A binder for this site on RsfS, a ribosomal silencing factor from Bacillota, has to cover hydrophobic side chains spread over strands, helices and a loop while accommodating the charges around them. The effects on binding described here may be plausible, but structures and outcomes alike are computed, not measured.

Target: MENVKLDLVKKMIDEKKGENISVYDVSTTSPICSFIVIATIMNGRQGKAIADELQIIQEKLNERVKHLEGTEKDNWILIDLGDIIVHLFTQEERNRVNLDELIERVHKND

Starting minibinder, 83 residues: SEDQEFFKQQIPLMKRLLKNYEKFSYRTMSVLFILFLKFYENLAKKGEASEELAKEEKEVAKKTEEVLEEKKKEEKKEEKKKQ

Predicted structure:
């Protein structure tokens, strides 16, 4: 089953030059959301621009924006779209937090 | 083990997140904590949770529950204001 909202999110991140987009299905692990999307941004300005566009997508789908965390100065921005939570990191912060590996290791042992 | 070393690296990251908790909503902090706990539970099932790691996990879990409780109260207040 294809997820139209997930496709729109991935496409918008790509159009705004977000890189290394990873999509994790966490529906069997988390009761809170179904997908975690992780992407690399060059800086907080780019991240905020992506976040603003994702908020517009959510509004066009007649869905409430749950939360937007982060500013143009941040190296880690979170956008809570309900069933999808988006994490935007600068490369250095992505490597340091390594949320990708945490999810992968949880699923490997699940 | 590799999983033990990875968990050791995650402990200070979680502690940093808890110090900067005002930037996270209840939901986003909860998702991160669920993943952290799930990984620890898997480590413990394999018998790889040393006493030191168990102590660190317990400390992180306690502080996280305090932060989540505070955020839950804040979000309830905000919703009541809208009504």
């Amino acid at each position: 089953m294809e997820n139209v909202k997930l496709d729109l999110v991935k496409k918008m991140i790509d159009e705004k030059k977000g890189e290394n987009i990873s999509v994790y299905d966490v529906s069997t692990t988390s009761p809170i959301c179904s997908f975690i999307v992780i992407a690399t941004i060059m800086n907080g300005r780019q991240g905020k621009a992506i976040a603003d566009e994702l908020q517009i997508i959510q509004e066009k789908l007649n869905e409430r924006v749950k939360h937007l965390e982060g500013t143009e100065k941040d190296n880690w921005i979170l956008i809570d779209l309900g069933d999808i939570i988006v994490h935007l990191f600068t490369q250095e912060e992505r490597n340091r937090v390594n949320l990708d590996e945490l999810i992968e290791r949880v699923h490997k042992n699940d | 083990s590799e999983d033990q070393e990875f968990f050791k690296q995650q402990i200070p990251l979680m502690k940093r997140l808890l110090k900067n908790y005002e930037k996270f909503s209840y939901r986003t902090m909860s998702v991160l904590f669920i993943l952290f706990l799930k990984f620890y539970e898997n480590l413990a099932k394999k018998g790889e949770a040393s006493e030191e790691l168990a102590k660190e996990e317990k400390e992180v879990a306690k502080k996280t529950e305090e932060v989540l409780e505070e955020k839950k109260k804040e979000e309830k207040k905000e919703e009541k204001k809208k009504q």

Each variant is made from the template, the best design so far. Mutated residues are always the binder's, and their contact partners are the target's.

## Variant 1

Problem: Phe24 lies against target Trp76 and Leu78, Ser25 against His67, Leu32 against Trp76 and Leu99, and Leu35 against Leu102 and Ile103. In which direction do Phe24 to Gln, Ser25 to Ala, Leu32 to Tyr and Leu35 to His push binding?

Solution: Sharply downward, by prediction. Gln24 and Tyr32 both miss Trp76, although His35 keeps its partners. Adding polarity to this hydrophobic face probably hurts, but no mutation is isolated.

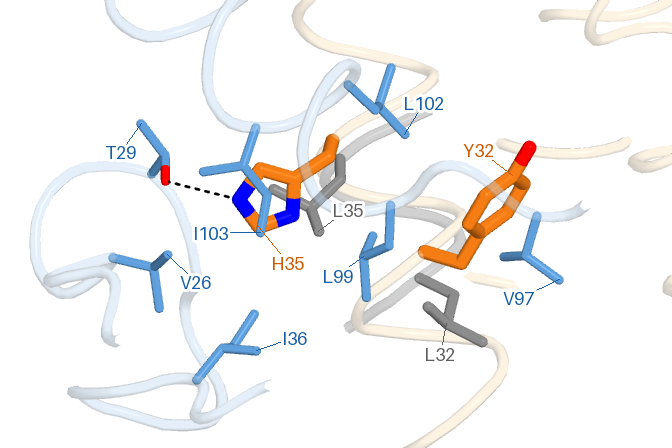
Leu35 to His and Leu32 to Tyr (old side chains gray, new orange), with target Leu99, Leu102 and Ile103 in blue. In every panel, a dashed line is a polar contact in that particular model; only those that persist from model to model count as bonds in the text.

## Variant 2

Problem: Arg27 forms a salt bridge with target Asp80 and hydrogen bonds to the Ile32 and Gly82 backbone. Would Arg27 to His tighten or loosen the grip?

Solution: Loosen it greatly, in the model. His27 hydrogen-bonds to all three partners, but the salt bridge goes, suggesting that mostly neutral histidine cannot replace arginine's charged tip.

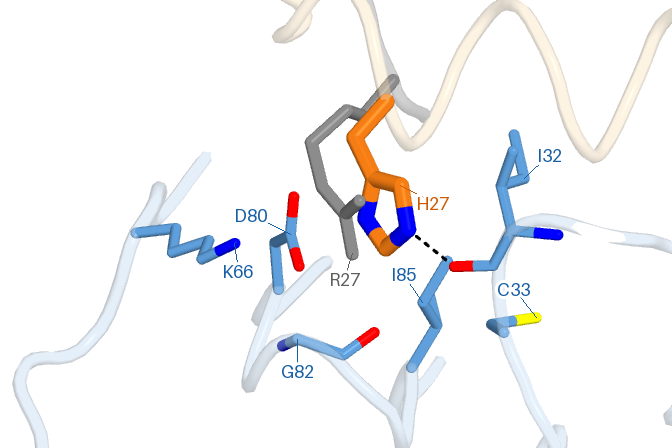
Arg27 to His beside target Ile32, Asp80 and Gly82.

## Variant 3

Problem: Phe6 rests on target Glu101, Leu102 and Arg105. Could you tell me whether Phe6 to Leu improves affinity?

Solution: No, predicted affinity drops. Leu6 keeps Glu101 and Arg105 but loses Leu102, probably for lack of the ring's reach.

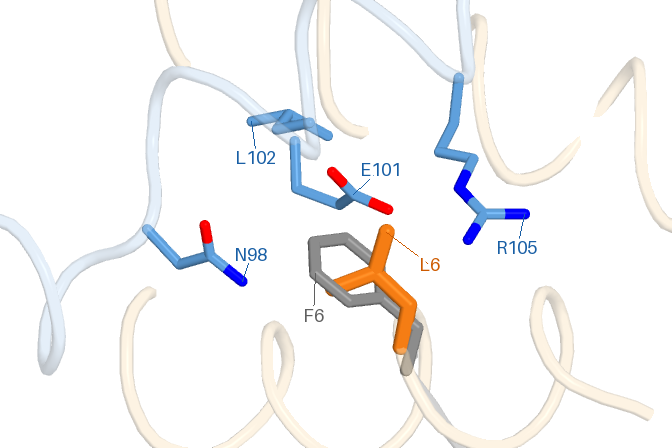
Phe6 to Leu beside target Glu101, Leu102 and Arg105.

## Variant 4

Problem: Glu22 grazes target Glu69, Lys23 pairs with Asp74, Phe24 covers Trp76 and Leu78, and Val31 meets Ile32 and Cys33. Explain whether combining Glu22 to Asp, Lys23 to Gln, Phe24 to Leu and Val31 to Ala gains or loses affinity.

Solution: It loses much predicted affinity. The salt bridge disappears, Leu24 misses Trp76 and Ala31 misses Cys33. Any of these losses could contribute.

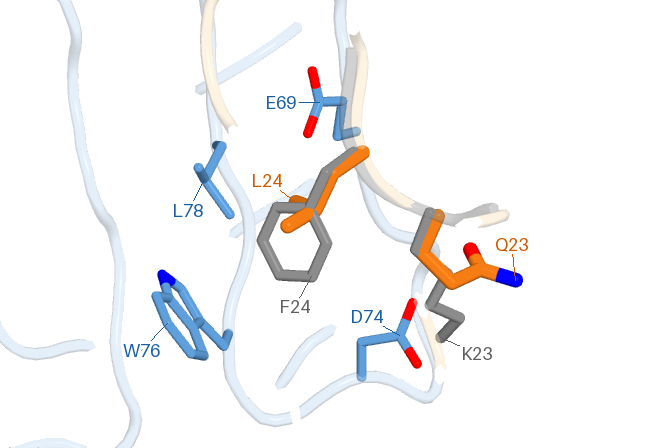
Phe24 to Leu and Lys23 to Gln near target Asp74, Trp76 and Leu78.

## Variant 5

Problem: Asp3 pairs with target Arg105, Phe24 covers Trp76 and Leu78, Phe36 brushes Leu102, and Phe39 contacts Leu102 and Arg105. Where do Asp3 to Met, Phe24 to Tyr, Phe36 to Met and Phe39 to Met push binding?

Solution: Far downward, as computed. The binder cannot be placed reliably, so lost aromatic packing is only a possible cause.

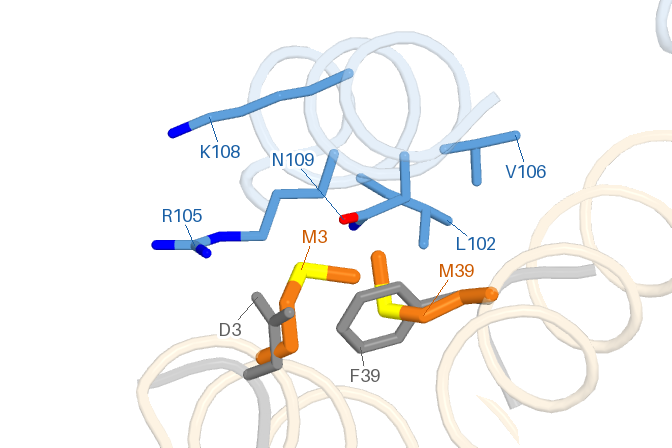
Phe39 to Met and Asp3 to Met near target Leu102 and Arg105.

## Variant 6

Problem: Leu13 leans on target Arg96 and Val97. Would Leu13 to Lys tighten or loosen the grip?

Solution: Neither, likely: predicted binding is about level, and the template stays. Lys13 hydrogen-bonds to the backbone of both residues, perhaps offsetting the lost packing.

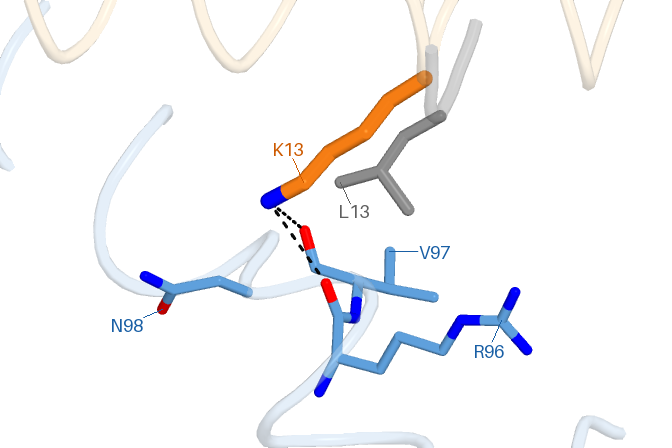
Leu13 to Lys beside target Arg96 and Val97.

## Variant 7

Problem: Ser30 only just reaches target Ile32. Does Ser30 to Phe improve affinity?

Solution: No, modelled affinity falls steeply. Phe30 meets Pro31 and Ile32, while binder Ile34 loses Ile32. The ring may crowd an existing fit.

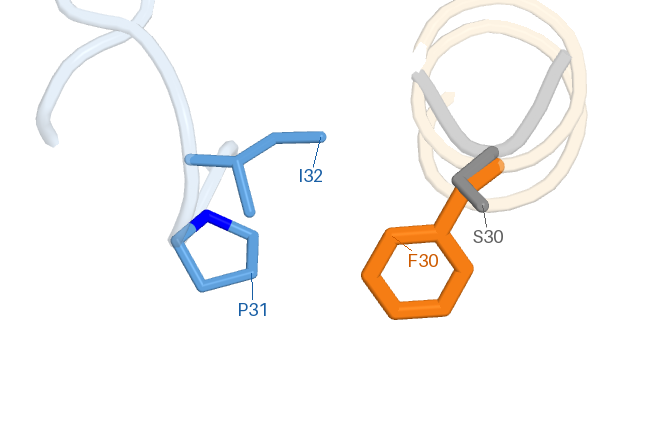
Ser30 to Phe beside target Pro31 and Ile32.

## Variant 8

Problem: Asp3 and Phe6 contact target Arg105, Arg16 sits near the like-charged Arg96, and Arg27 pairs with Asp80. Is affinity gained or lost with Asp3 to Asn, Phe6 to Thr, Arg16 to Ala and Arg27 to Glu?

Solution: A large loss is predicted, with no dependable bound structure. Glu27 could repel Asp80, though the other mutations may also matter.

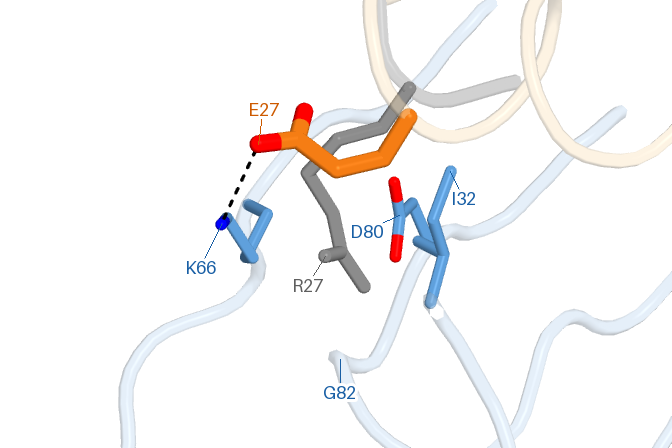
Arg27 to Glu near target Lys66 and Asp80.

## Variant 9

Problem: Asp3 pairs with target Arg105, Phe6 covers Leu102, Gln10 skims Val97 and Leu102, and Ser25 meets His67. Which way do Asp3 to Glu, Phe6 to Arg, Gln10 to Lys and Ser25 to Asn move binding?

Solution: Downward, by prediction. Glu3 keeps the salt bridge, Arg6 pairs with Glu101, and Lys10 and Asn25 add hydrogen bonds. However, Arg6 loses Leu102 and sits near positive Arg105, which may outweigh those gains.

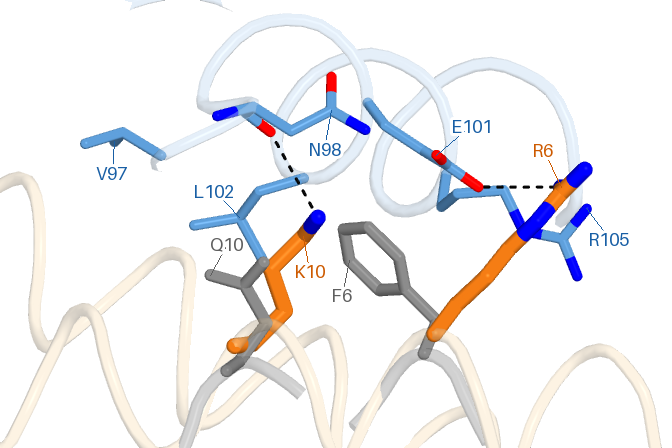
Phe6 to Arg and Gln10 to Lys near target Glu101, Leu102 and Arg105.

## Variant 10

Problem: Ser25, in a binder loop, touches target His67. Would Ser25 to Gln tighten or loosen the grip?

Solution: Loosen it considerably, in the model. Gln25 still touches His67, so the contacts leave the drop unexplained.

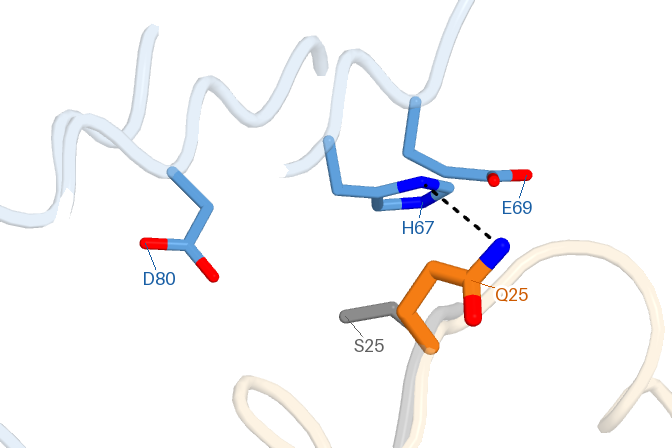
Ser25 to Gln near target His67, Glu69 and Asp80.

## Variant 11

Problem: Arg16 lies near target Arg96 and Asn42 touches Asn109, while Leu37 and Lys82 lack lasting contacts. Please tell me whether Arg16 to Tyr, Leu37 to Lys, Asn42 to Gln and Lys82 to Asn improve affinity.

Solution: Yes, predicted affinity improves, and all four enter the template. Gln42 keeps Asn109 and reaches Val106, hydrogen-bonding to its backbone, while Tyr16 removes a likely repulsion. Either could help, but neither is tested alone.

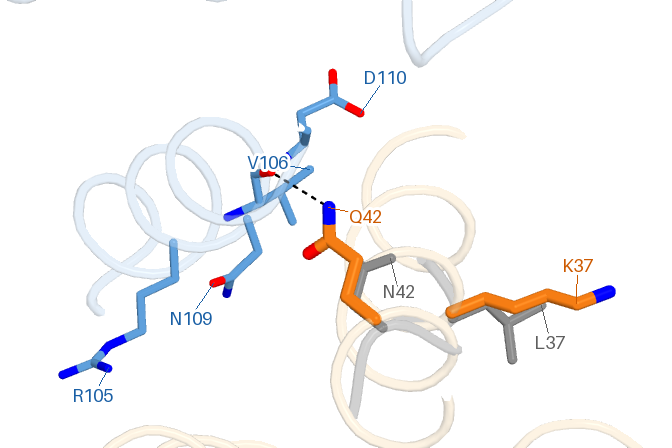
Asn42 to Gln and Leu37 to Lys, with target Val106 and Asn109.

## Variant 12

Problem: In the new template, Asp3 pairs with target Arg105, Ser25 meets His67, Lys38 pairs with Asp110, and Phe39 covers Leu102, Arg105 and Val106. Explain whether Asp3 to Asn, Ser25 to Glu, Lys38 to Asn and Phe39 to Glu gain or lose affinity.

Solution: Computed affinity falls heavily, and no trustworthy complex emerges. Removing salt bridges and placing a charge against hydrophobic residues are plausible causes.

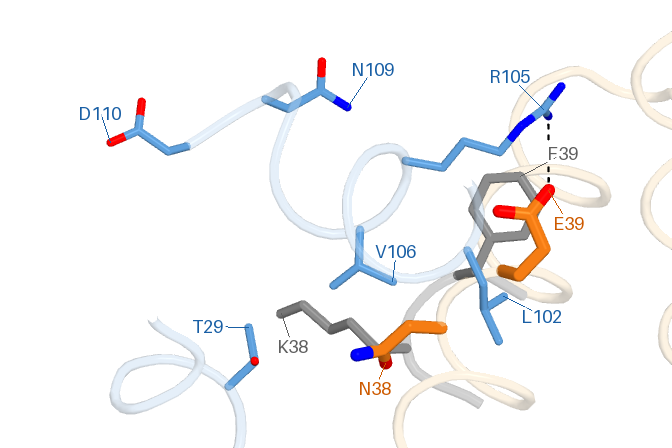
Phe39 to Glu and Lys38 to Asn near target Leu102, Val106 and Asp110.

## Variant 13

Problem: Leu13 rests on target Val97. In which direction does Leu13 to Phe push binding?

Solution: Nowhere much, by prediction, so Leu13 remains. Phe13 keeps Val97 and adds Trp76 without evident benefit. Together with the lysine result, this suggests a tolerant position.

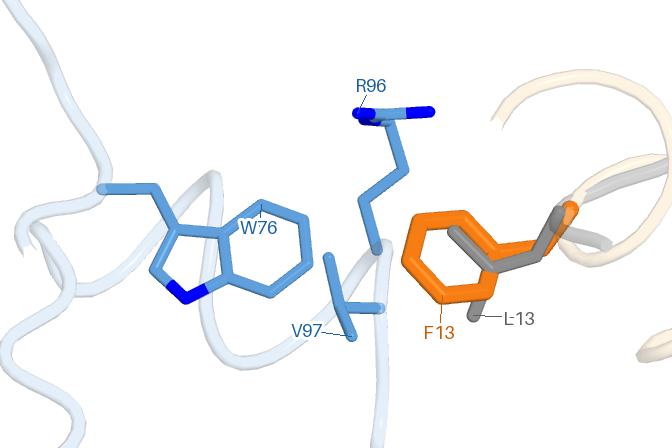
Leu13 to Phe beside target Trp76 and Val97.

## Variant 14

Problem: Gln10 brushes target Leu102, Leu17 touches Trp76, Leu35 meets Leu102 and Ile103, and Lys38 pairs with Asp110. Would Gln10 to His, Leu17 to Thr, Leu35 to Trp and Lys38 to Ser tighten or loosen the grip?

Solution: The modelled grip loosens greatly, leaving the binder's placement uncertain. Trp35 may be too bulky, and Ser38 cannot form a salt bridge.

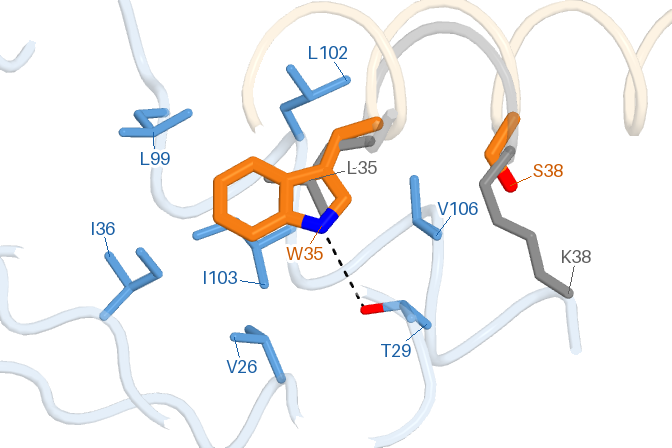
Leu35 to Trp and Lys38 to Ser near target Leu102, Ile103 and Asp110.

## Variant 15

Problem: Phe6 now contacts target Asn98, Glu101, Leu102 and Arg105. Does Phe6 to Leu improve affinity in this template?

Solution: No, predicted affinity drops again. Leu6 loses Asn98 and Leu102, and binder Leu17 and Leu32 lose Trp76. The ring may help seat the wider interface.

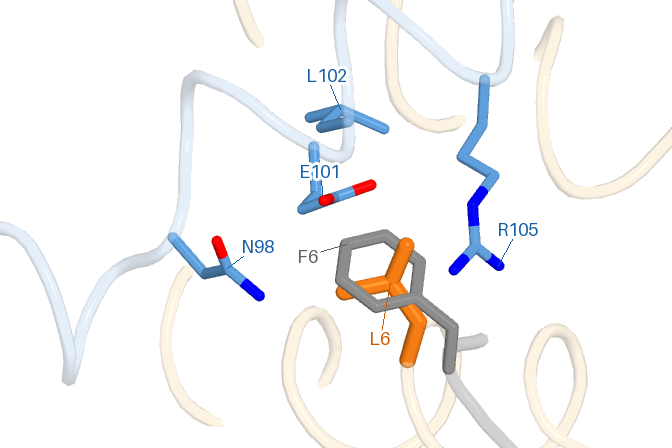
Phe6 to Leu beside target Asn98, Glu101, Leu102 and Arg105.

## Variant 16

Problem: Asp3 pairs with target Arg105, Phe6 and Phe39 share Leu102, and Arg27 pairs with Asp80. Is affinity gained or lost with Asp3 to Glu, Phe6 to Val, Arg27 to Lys and Phe39 to Val?

Solution: Much is lost, by prediction, and no reliable arrangement is found. The charges are conserved, which points to side-chain shape: valine is far smaller than phenylalanine, and lysine lacks arginine's forked tip.

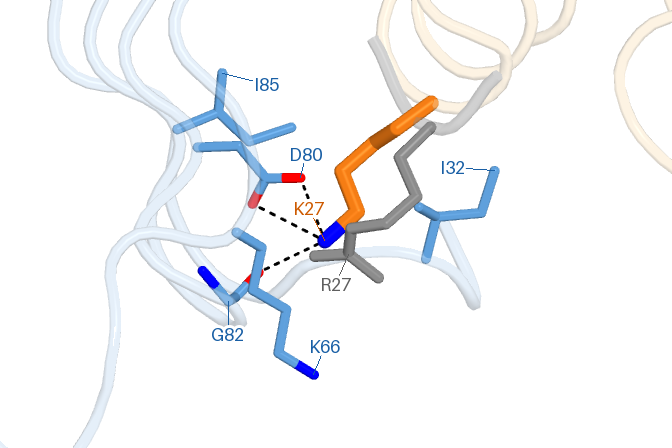
Arg27 to Lys near target Ile32, Asp80 and Gly82.

## Variant 17

Problem: Tyr21, in a binder loop, has no persistent target contact. Which way does Tyr21 to Glu push binding?

Solution: Upward, in the model, and Glu21 joins the template. It has no stable partner either. Binder Lys23 gains contact with Glu69, but the contacts do not clearly explain the improvement.

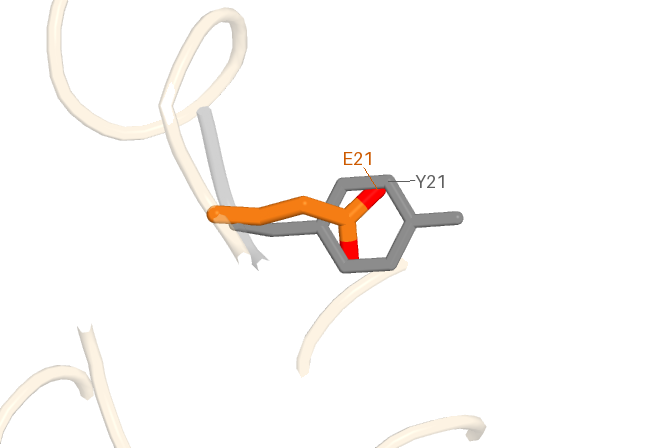
Tyr21 to Glu, with no target residue near enough to show.

## What the target wants

The best design carries Arg16 to Tyr, Tyr21 to Glu, Leu37 to Lys, Asn42 to Gln and Lys82 to Asn. It is predicted to bind far better than the start, with a confidently modelled interface.

Final sequence: SEDQEFFKQQIPLMKYLLKNEEKFSYRTMSVLFILFKKFYEQLAKKGEASEELAKEEKEVAKKTEEVLEEKKKEEKKEEKKNQ

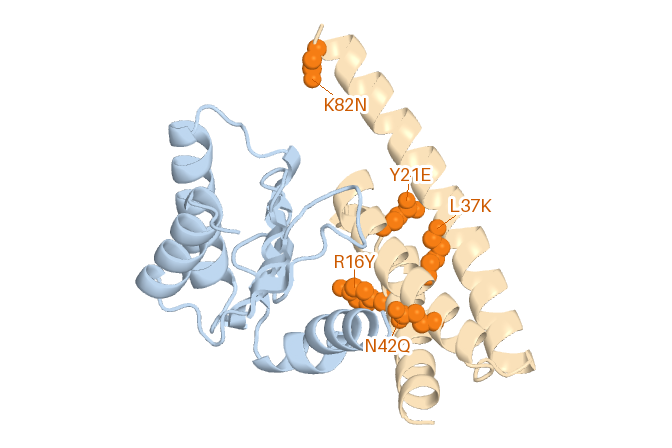
The final complex, with the target pale blue, the binder pale orange and mutated side chains as orange spheres.

The predictions favor keeping a hydrophobic face on the binder: Phe6, Leu35 and Phe39 around target Leu102, and Leu17, Phe24 and Leu32 against target Trp76. Beside it, binder Arg27 supplies a charge for target Asp80 and hydrogen bonds to the target backbone. Single mutations support the ring at position 6 and arginine at 27, whereas evidence for the rest of this face comes from combinations.

At the edges, the favored design keeps Asp3 and Lys38 opposite complementary charges and has an uncharged residue at 16, glutamate at 21 and glutamine at 42. Position 13 accepts leucine, lysine or phenylalanine. The predictions argue against enlarging binder Ser25 or Ser30, shrinking the interface rings, or trading hydrophobic packing around target Leu102 and Trp76 for polar groups.